# Engineering a minibinder for a DUF1569 domain-containing protein

The target is a bacterial DUF1569 domain-containing protein.

Target sequence: MRTVADPKVLRSLEQRLGMLRPDIPRRWGTLTPHEMLCHLGDAAAMVLGTRPRTVPIPQRRRPIVKALALWAPIPWPHDRPTNPLHDPRAEGTRPSDFTKDLSRAIAGIEGIATAAPDALDPGHGLFGTMSLRDWQRWAYRHTDHHLRQFGL

Starting binder sequence: NSLKAFVKIIVYLFKANDDYDGEKLMEVLSNISSKMLIALFYFVLPYLDYEAKKEKKEDDDDDDDDDFLYLQ

Predicted structure:
Amino acid sequence: MRTVADPKVLRSLEQRLGMLRPDIPRRWGTLTPHEMLCHLGDAAAMVLGTRPRTVPIPQRRRPIVKALALWAPIPWPHDRPTNPLHDPRAEGTRPSDFTKDLSRAIAGIEGIATAAPDALDPGHGLFGTMSLRDWQRWAYRHTDHHLRQFGL
Amino acid sequence: NSLKAFVKIIVYLFKANDDYDGEKLMEVLSNISSKMLIALFYFVLPYLDYEAKKEKKEDDDDDDDDDFLYLQ
């Protein structure tokens, strides 16, 4: 099962992120390539507990949605809105330096890949309770989704 | 019918085992057609959006913020 805890999976995601350019066309949504890096970095920082929430998100357990999103062999839908907490046009970090924002996004995914069992956020606003393995699967699915957004 | 039986099995598995191993769940889900899984997933998200907006409207004192549930 592909999660960021597998070094081959993590390396593949990093190589794909390394192919990102500021001018690559998106296949769906509204994020620019640079904004997508900021979004990835913010989302990972919240999971790691290094980015504070501005507004608490209520967590309700939705095990069927969690299973479909994380563990079913199907793509995520393209029409879902970006979380305002991780959206550069709302509350998210705005683009600054492309190389630094790329390095931050990669470091975030690596941090999730190597986290201690109790080091990560205990839950996801949509899914509810999240184990270490759930977050490591989410990091893969979320990063893969946004790479596909730019044809990578 | 097979779709109805499939949905009942999935609901039963999730209710019975909150600690369910994701790899075993993926193995079970891989035996189900991708079209059925896509239909279920892509319909359940807008339904949850509708239920979230309905709950907020019933409890809400004037906050009109979008209550979309976020994968990302």

All structures and effects on binding described here are computed predictions, not measurements.

## The central helix and the C-terminal tail

Step 1 combines the binder mutations Asp18Asn and Phe41Arg. Asp18, in a loop, forms a salt bridge with target Arg61, while Phe41, in helix 3, rests against target Leu68, Ala69, Ile74, Trp76 and Pro77. Of the two designs, the starting sequence is predicted to be by far the better binder, and it remains the parent sequence. The variant cannot be placed reliably on the target. Burying a charge in a hydrophobic patch is a likely cause, although removing the acid may contribute.

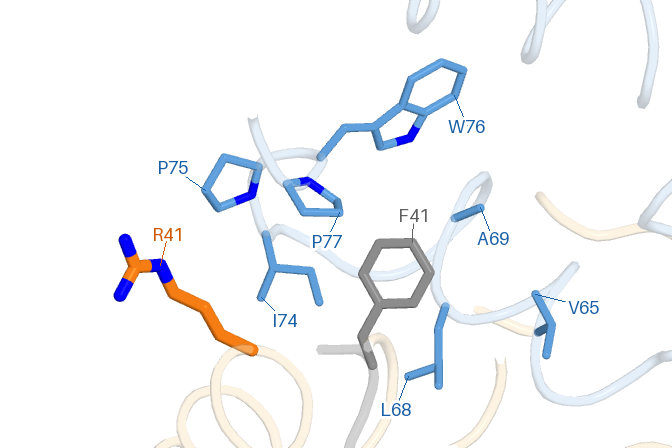
Phe41Arg overlaid on the earlier pose, with the old side chain gray, the new one orange, and target residues including Leu68, Ile74 and Trp76 blue. Dashes in these pictures mark polar contacts in a single prediction; the text goes by what most predictions agree on, which may be fewer bonds.

Step 2 makes Gln72Asp at the binder's C-terminus, where glutamine hydrogen-bonds to target His145, His146 and the backbone of Arg80 and Asn83. The complex is predicted to form about as readily, and the parent sequence is kept. Aspartate instead bonds to target His39 and touches His142, apparently trading one polar network for a comparable one.

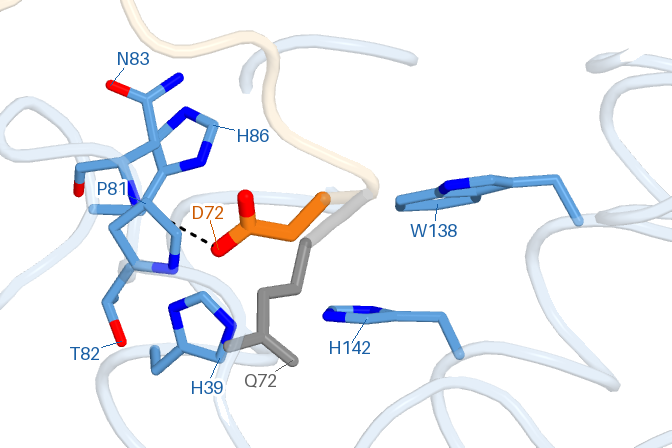
Gln72Asp near target His39, Asn83 and His142.

Step 3 introduces Asp66Tyr and Phe68Asp at tail positions with no lasting target contact. The modelled complex seems more tightly bound, and the variant becomes the parent sequence. Tyr66 lies against target Val55, while Asp68 forms salt bridges with target Arg60 and Arg62. Both nonpolar contact and charge pairing could anchor the tail, and their contributions cannot be separated.

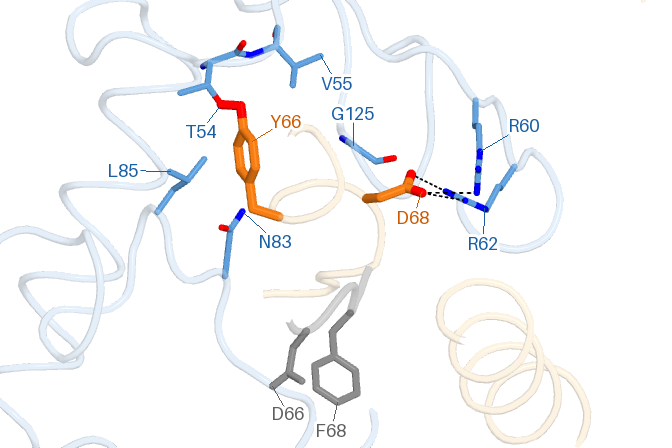
Phe68Asp and Asp66Tyr near target Val55, Arg60 and Arg62, with the old binder overlaid on the new pose.

## Helix 2 and the acidic stretch

Step 4 pairs Leu25Val with Asp65Ile. Leu25, in helix 2, contacts target Pro63 and Ala67, whereas Asp65 in the tail has no regular partner. Predicted affinity rises, and both mutations are carried forward. Val25 only grazes target Ala67 and Trp71, as Ile65 does target Arg60, but binder Ile10 and Leu13 gain contacts with target Ile64 and Ala67, respectively. The benefit may therefore be indirect, through the seating of helix 1.

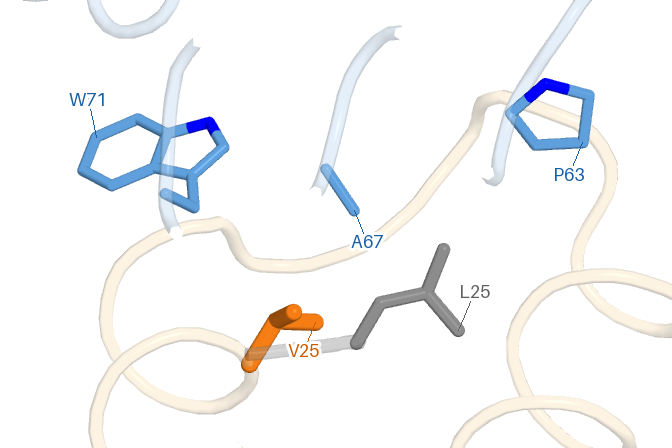
Leu25Val beside target Pro63, Ala67 and Trp71.

Step 5 tests Gly22Val in helix 2 and Asp64Met in the tail, where the old residues brush target Trp71 and Val55, respectively. The target is expected to find this variant a looser partner, so it is set aside. Val22 meets target Lys66, Ala67 and Trp71, and Met64 finds no steady partner. Binder Asp18 loses its backbone hydrogen bond to target Lys66, suggesting that added bulk displaces the neighboring loop.

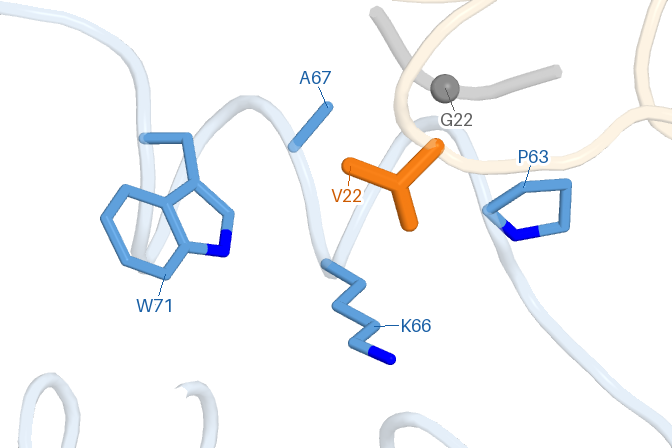
Gly22Val near target Lys66, Ala67 and Trp71, with the old binder overlaid on the new pose.

Step 6 makes Glu23Asp and Asp67Lys. Glu23 touches target Trp71 and pairs with Arg133; binder Asp67 pairs with target Arg53 and contacts Ile57 and Leu85. The parent sequence is the better predicted binder of the two and stays. Asp23 keeps its salt bridge but loses the tryptophan contact, and Lys67 merely skims target Val55. Either the shortening or the charge reversal near an arginine could be responsible.

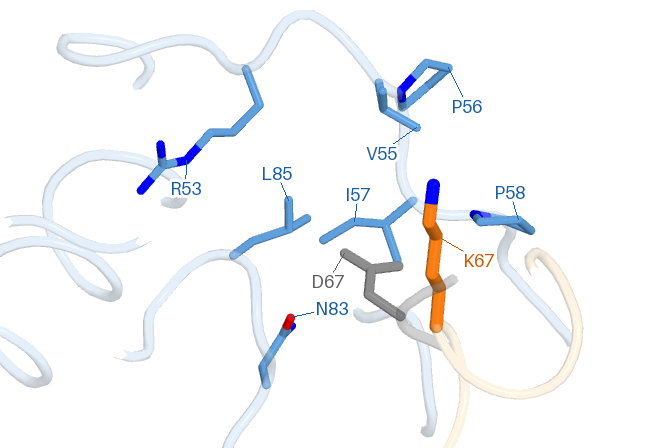
Asp67Lys among target Arg53, Val55, Ile57 and Leu85.

## Helix 3 and the flanking segments

Step 7 changes helix 3 with Leu48Val and Glu55Gln. Leu48 leans on target Arg62, and Glu55 forms a salt bridge with target Arg60. The complex is predicted to form less readily, and neither mutation is kept. Val48 still reaches target Arg62 and adds Leu126, but neutral Gln55 makes no lasting contact, so the lost charge pair is a plausible cause.

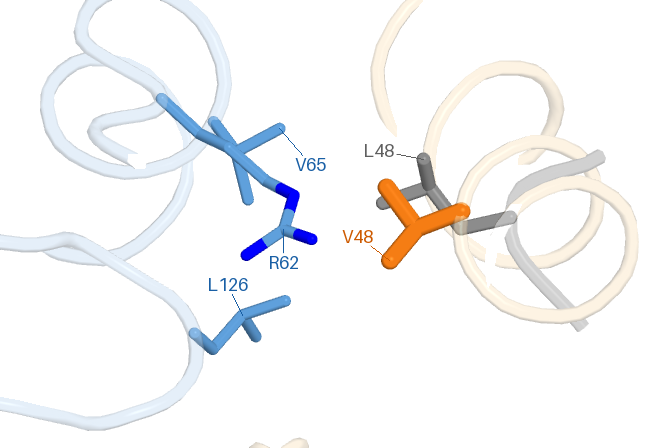
Leu48Val near target Arg62, Val65 and Leu126.

Step 8 combines Leu13Phe and Ile38Gln. Leu13, in helix 1, contacts target Ile64 and Ala67; Ile38, in helix 3, contacts target Ile74 and Pro75. The modelled complex seems more loosely bound, and the parent sequence stands. Phe13 loses its hold on the target, while Gln38 keeps the same neighbors. The ring may fit poorly, and an amide probably suits that nonpolar surface less well.

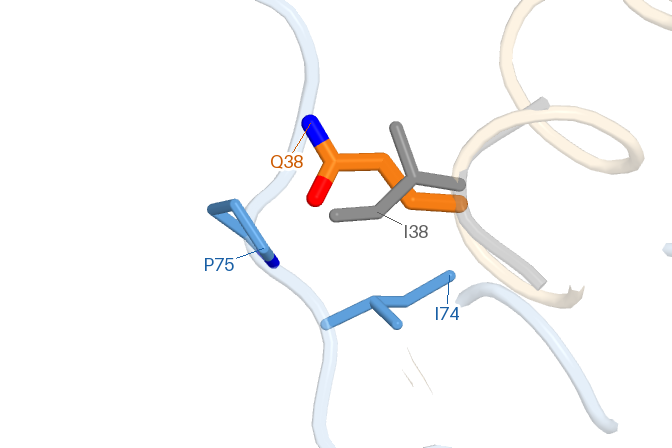
Ile38Gln against target Ile74 and Pro75.

Step 9 places Asp68Thr and Gln72His in the tail. Asp68 pairs with target Arg60 and Arg62, and Gln72 hydrogen-bonds to target Arg80, Thr82, Asn83 and His145. Computed affinity falls, and the variant is dropped. Thr68 only grazes target Gly125 and Leu126. His72 keeps the bonds to the target's backbone but loses those to Thr82 and His145. Its new packing against target Trp76 and His142 apparently fails to repay the polar losses at the two sites.

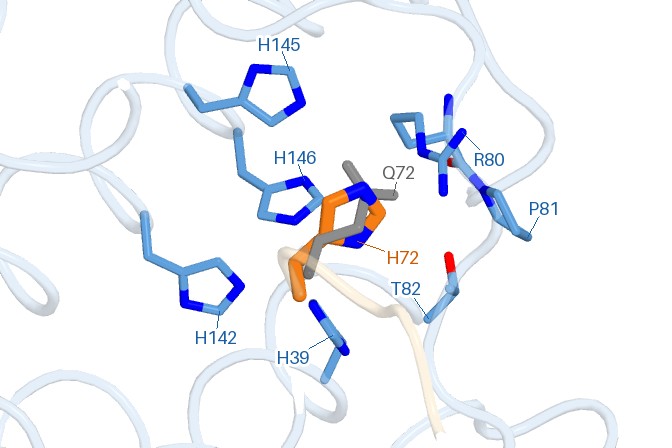
Gln72His near target Thr82, His142, His145 and His146.

Step 10 makes Asn17Tyr in the loop after helix 1, where asparagine lightly touches target Arg61 and Pro63. The target is predicted to find this binder a looser partner, so the mutation is discarded. Tyr17 has no steady contact, and binder Asp18 stops resting against those same target residues. The large ring may shift the loop without offering anything in return.

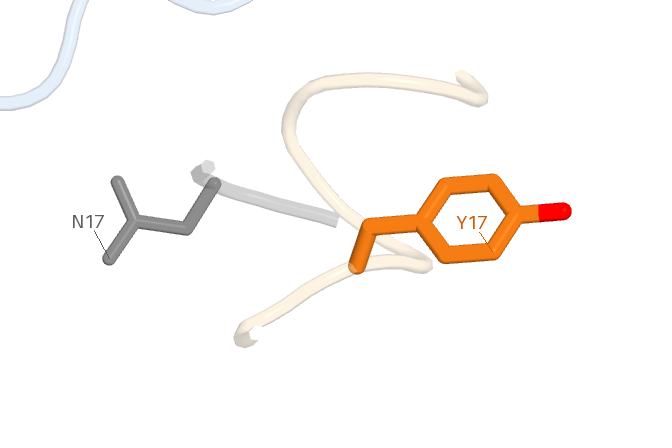
Asn17Tyr, with the old binder overlaid on the new pose and no target residue close enough to draw.

Step 11 tests Glu55Tyr, replacing the helix 3 partner of target Arg60. Between parent sequence and variant, the prediction favors the parent, which is retained. Tyr55 makes no lasting contact. As in step 7, the result suggests that a negative charge is useful here in this parent sequence.

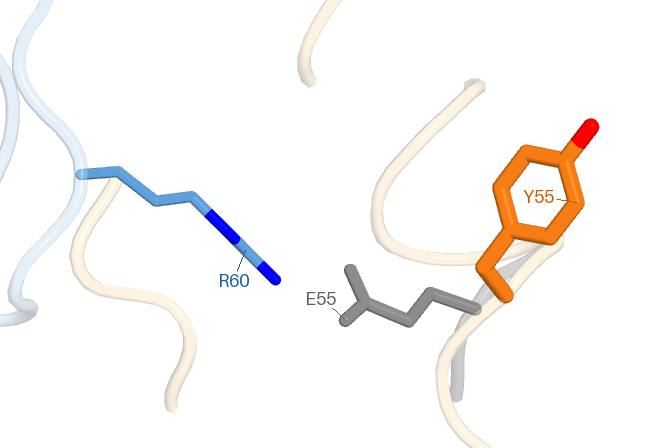
Glu55Tyr with target Arg60.

Step 12 introduces Ser34Glu and Tyr42Gln in helix 3. Ser34 skims target Pro73 and Ile74, while Tyr42 lies against target Trp76 and Pro77 and hydrogen-bonds to the backbone of Pro75 and Trp76. The complex is expected to form less readily, and the pair is rejected. Glu34 remains peripheral and Gln42 disengages, making loss of the tyrosine's ring and hydroxyl the likelier explanation.

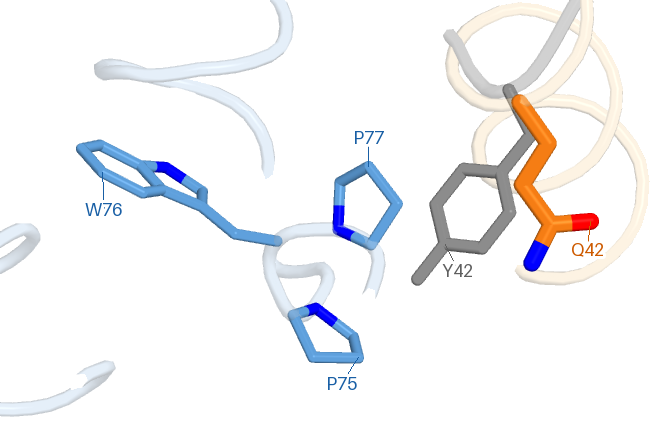
Tyr42Gln beside target Pro75, Trp76 and Pro77.

Step 13 makes Asp68Glu and Tyr70Trp in the tail. Asp68 bridges target Arg60 and Arg62, and Tyr70 covers target Pro81 through Pro84. The computed complex seems more loosely bound, so the parent sequence stays. Glu68 pairs with target Arg53 instead, and Trp70 misses target Thr82. Preserving charge and aromatic character appears insufficient when side-chain size changes.

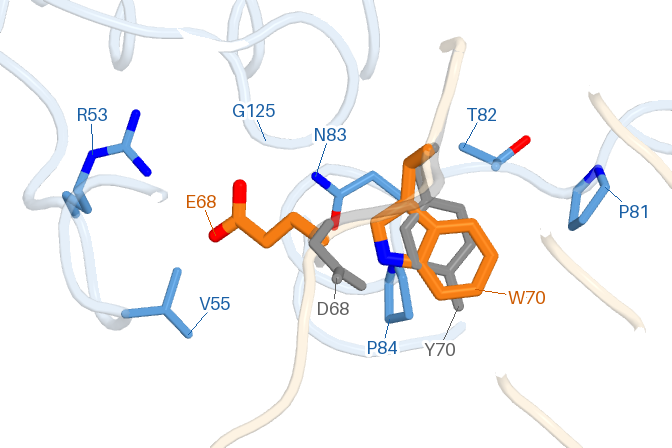
Tyr70Trp and Asp68Glu near target Arg53, Val55 and Pro81 through Pro84.

## Helix 1, its adjoining loop and the terminal residue

Step 14 makes Asn17Asp, at the loop position that brushes target Arg61 and Pro63. Predicted affinity goes up, and the variant becomes the parent sequence. Asp17 forms a salt bridge with target Arg61, and binder Tyr20 gains hydrogen bonds to target Trp71 and Asp134, although binder Asp18 gives up some contacts. Unlike tyrosine, aspartate adds a complementary charge without bulk, which probably helps settle the loop.

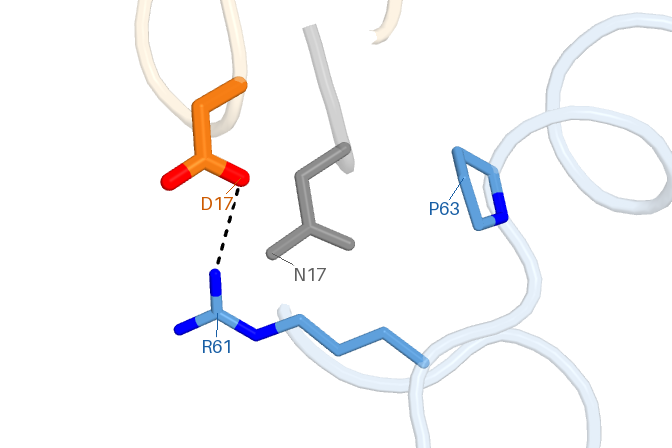
Asn17Asp beside target Arg61 and Pro63.

Step 15 combines Gly22Val and Gln72Asn. Gly22 scarcely meets target Trp71, while Gln72 hydrogen-bonds to target Arg80, Asn83 and His145 and touches His146. The target is expected to find this a far looser partner, and it is not kept. Val22 presses on target Trp71 and Arg133, Asn72 retains only the bonds to target Arg80 and His145, and binder Tyr20 loses its new hydrogen bonds. Together with step 5, this suggests that valine disturbs the loop, though it is never tested alone.

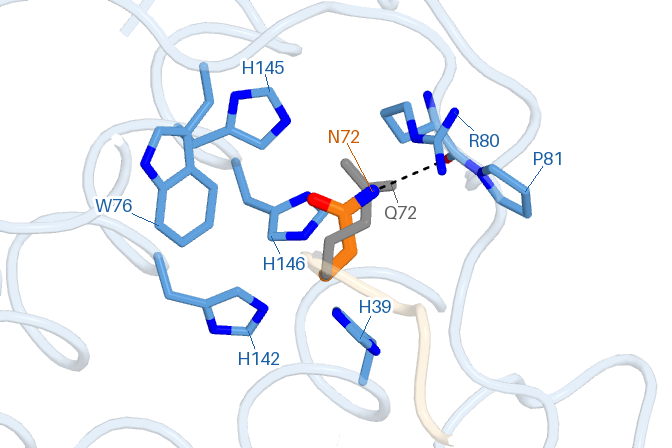
Gln72Asn near target Arg80, His145 and His146.

Step 16 tests Tyr12Asn in helix 1, where tyrosine has no steady target contact. Of the two, the parent sequence is predicted to bind far better and remains in place. Asn12 also lacks a partner, so direct contacts do not explain the result. Binder Tyr20 loses its grip on target Trp71 and Asp134, hinting that Tyr12 supports the binder's own structure.

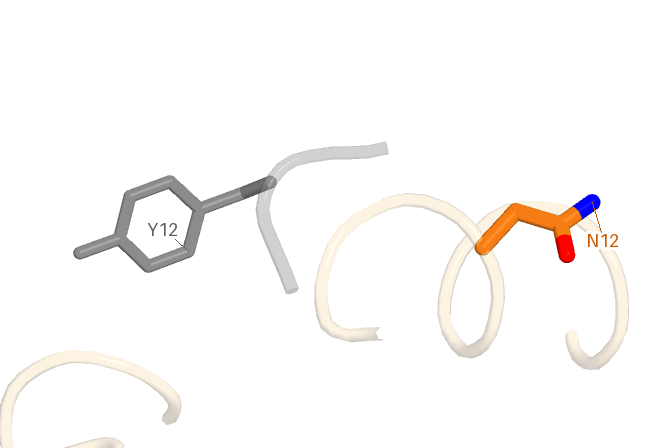
Tyr12Asn, with the old binder overlaid on the new pose and no target residue within drawing range.

Step 17 pairs Ser34Lys with Gln72Asn. Ser34 grazes target Ile74, and Gln72 engages target Arg80, Asn83, His145 and His146. The complex is predicted to form about as readily, leaving the parent sequence unchanged. Lys34 lies against target Pro73 and Ile74, while Asn72 again bonds to target Arg80 and His145. Either the shorter amide costs little or lysine compensates; the former would point to Gly22Val in step 15.

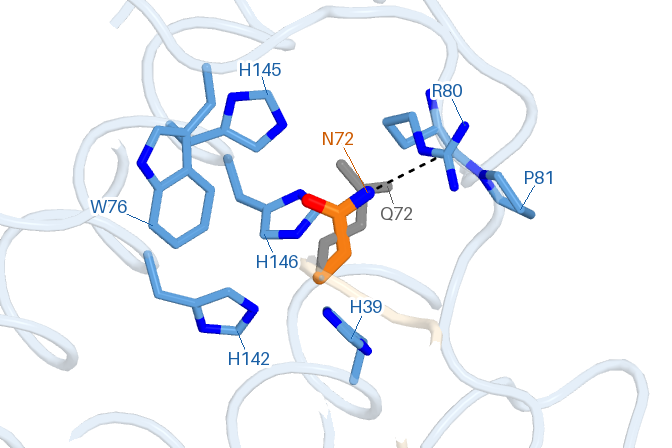
Gln72Asn among target Arg80, His142 and His145.

Step 18 joins Tyr12Asn, away from the interface, to Gln72Asn, which alters the same terminal network. The modelled complex seems far more loosely bound, and the variant is discarded. Asn12 has no lasting contact, Asn72 holds only the backbone of target Arg80, and binder Asp17 loses its salt bridge. Given step 16, Tyr12Asn could account for the decline by itself.

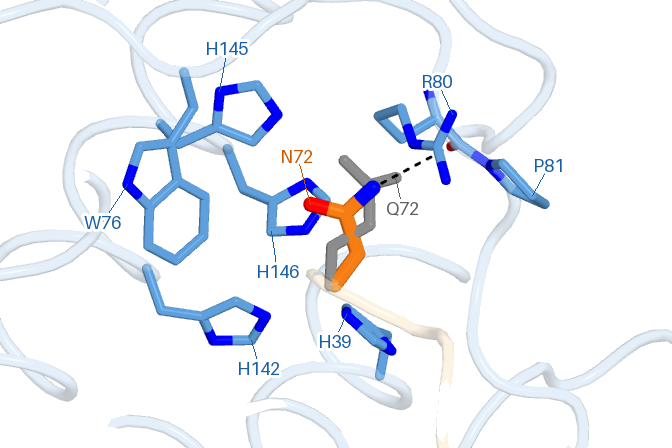
Gln72Asn with target Trp76, Arg80 and Pro81.

Step 19 combines Tyr12Asn with Asp18Gly. Tyr12 has no regular target partner, whereas Asp18 pairs with target Arg61 and touches Thr129. Computed affinity drops sharply, and the parent sequence is retained. Asn12 stays out of contact, Gly18 only skims target Arg61 and Pro63, and binder Tyr20 again loses its hydrogen bonds. Tyr12Asn is probably sufficient, leaving the cost of the glycine uncertain.

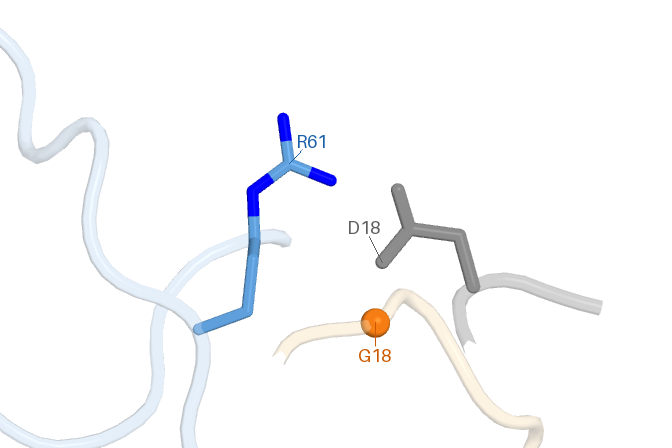
Asp18Gly near target Arg61, with the old binder overlaid on the new pose.

## The whole interface

The best design comes from step 14 and carries Asn17Asp, Leu25Val, Asp65Ile, Asp66Tyr and Phe68Asp. It is predicted to bind far better than the starting sequence, with a confidently modelled interface.

Final binder sequence: NSLKAFVKIIVYLFKADDDYDGEKVMEVLSNISSKMLIALFYFVLPYLDYEAKKEKKEDDDDDDIYDDLYLQ

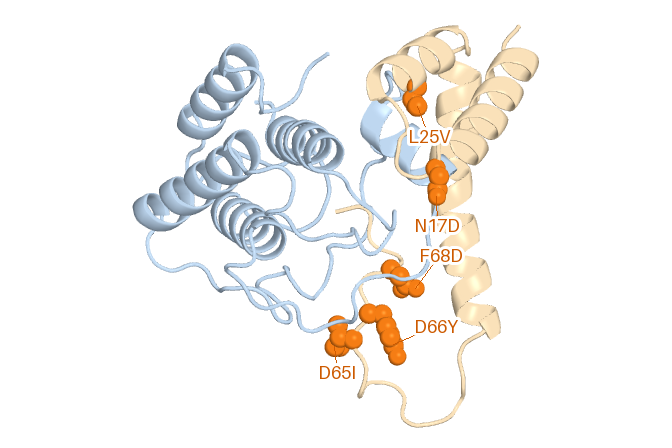
The final complex, with the target pale blue, the binder pale orange and the side chains that differ from the start as orange spheres.

The predictions favor a hydrophobic center bordered by acids. Binder Phe41 and Tyr42, with nonpolar Leu37, Ile38 and Leu71, cover the target surface from Leu68 to Pro77. Aliphatic binder residues at 10, 13 and 25 extend this coverage toward target Ile64 and Ala67. Around the center, binder Asp17 and Asp18 pair with target Arg61, Asp68 with target Arg60, and Asp49 with target Arg80. In the tail, Ile65 and Tyr70 supply packing around target Pro84, while position 72 offers hydrogen bonds to a histidine-rich site and accepts aspartate about as well as glutamine.

The predictions also favor keeping binder Tyr12, despite its lack of target contact, and Glu55, although its salt bridge is absent from the final model. They disfavor a bulky ring at 17. With less certainty, because the mutations come in pairs, they argue against added bulk at 13 or 22, glutamine at 38 or 42, positive charge at 41 or 67, and replacing the short acid at 68.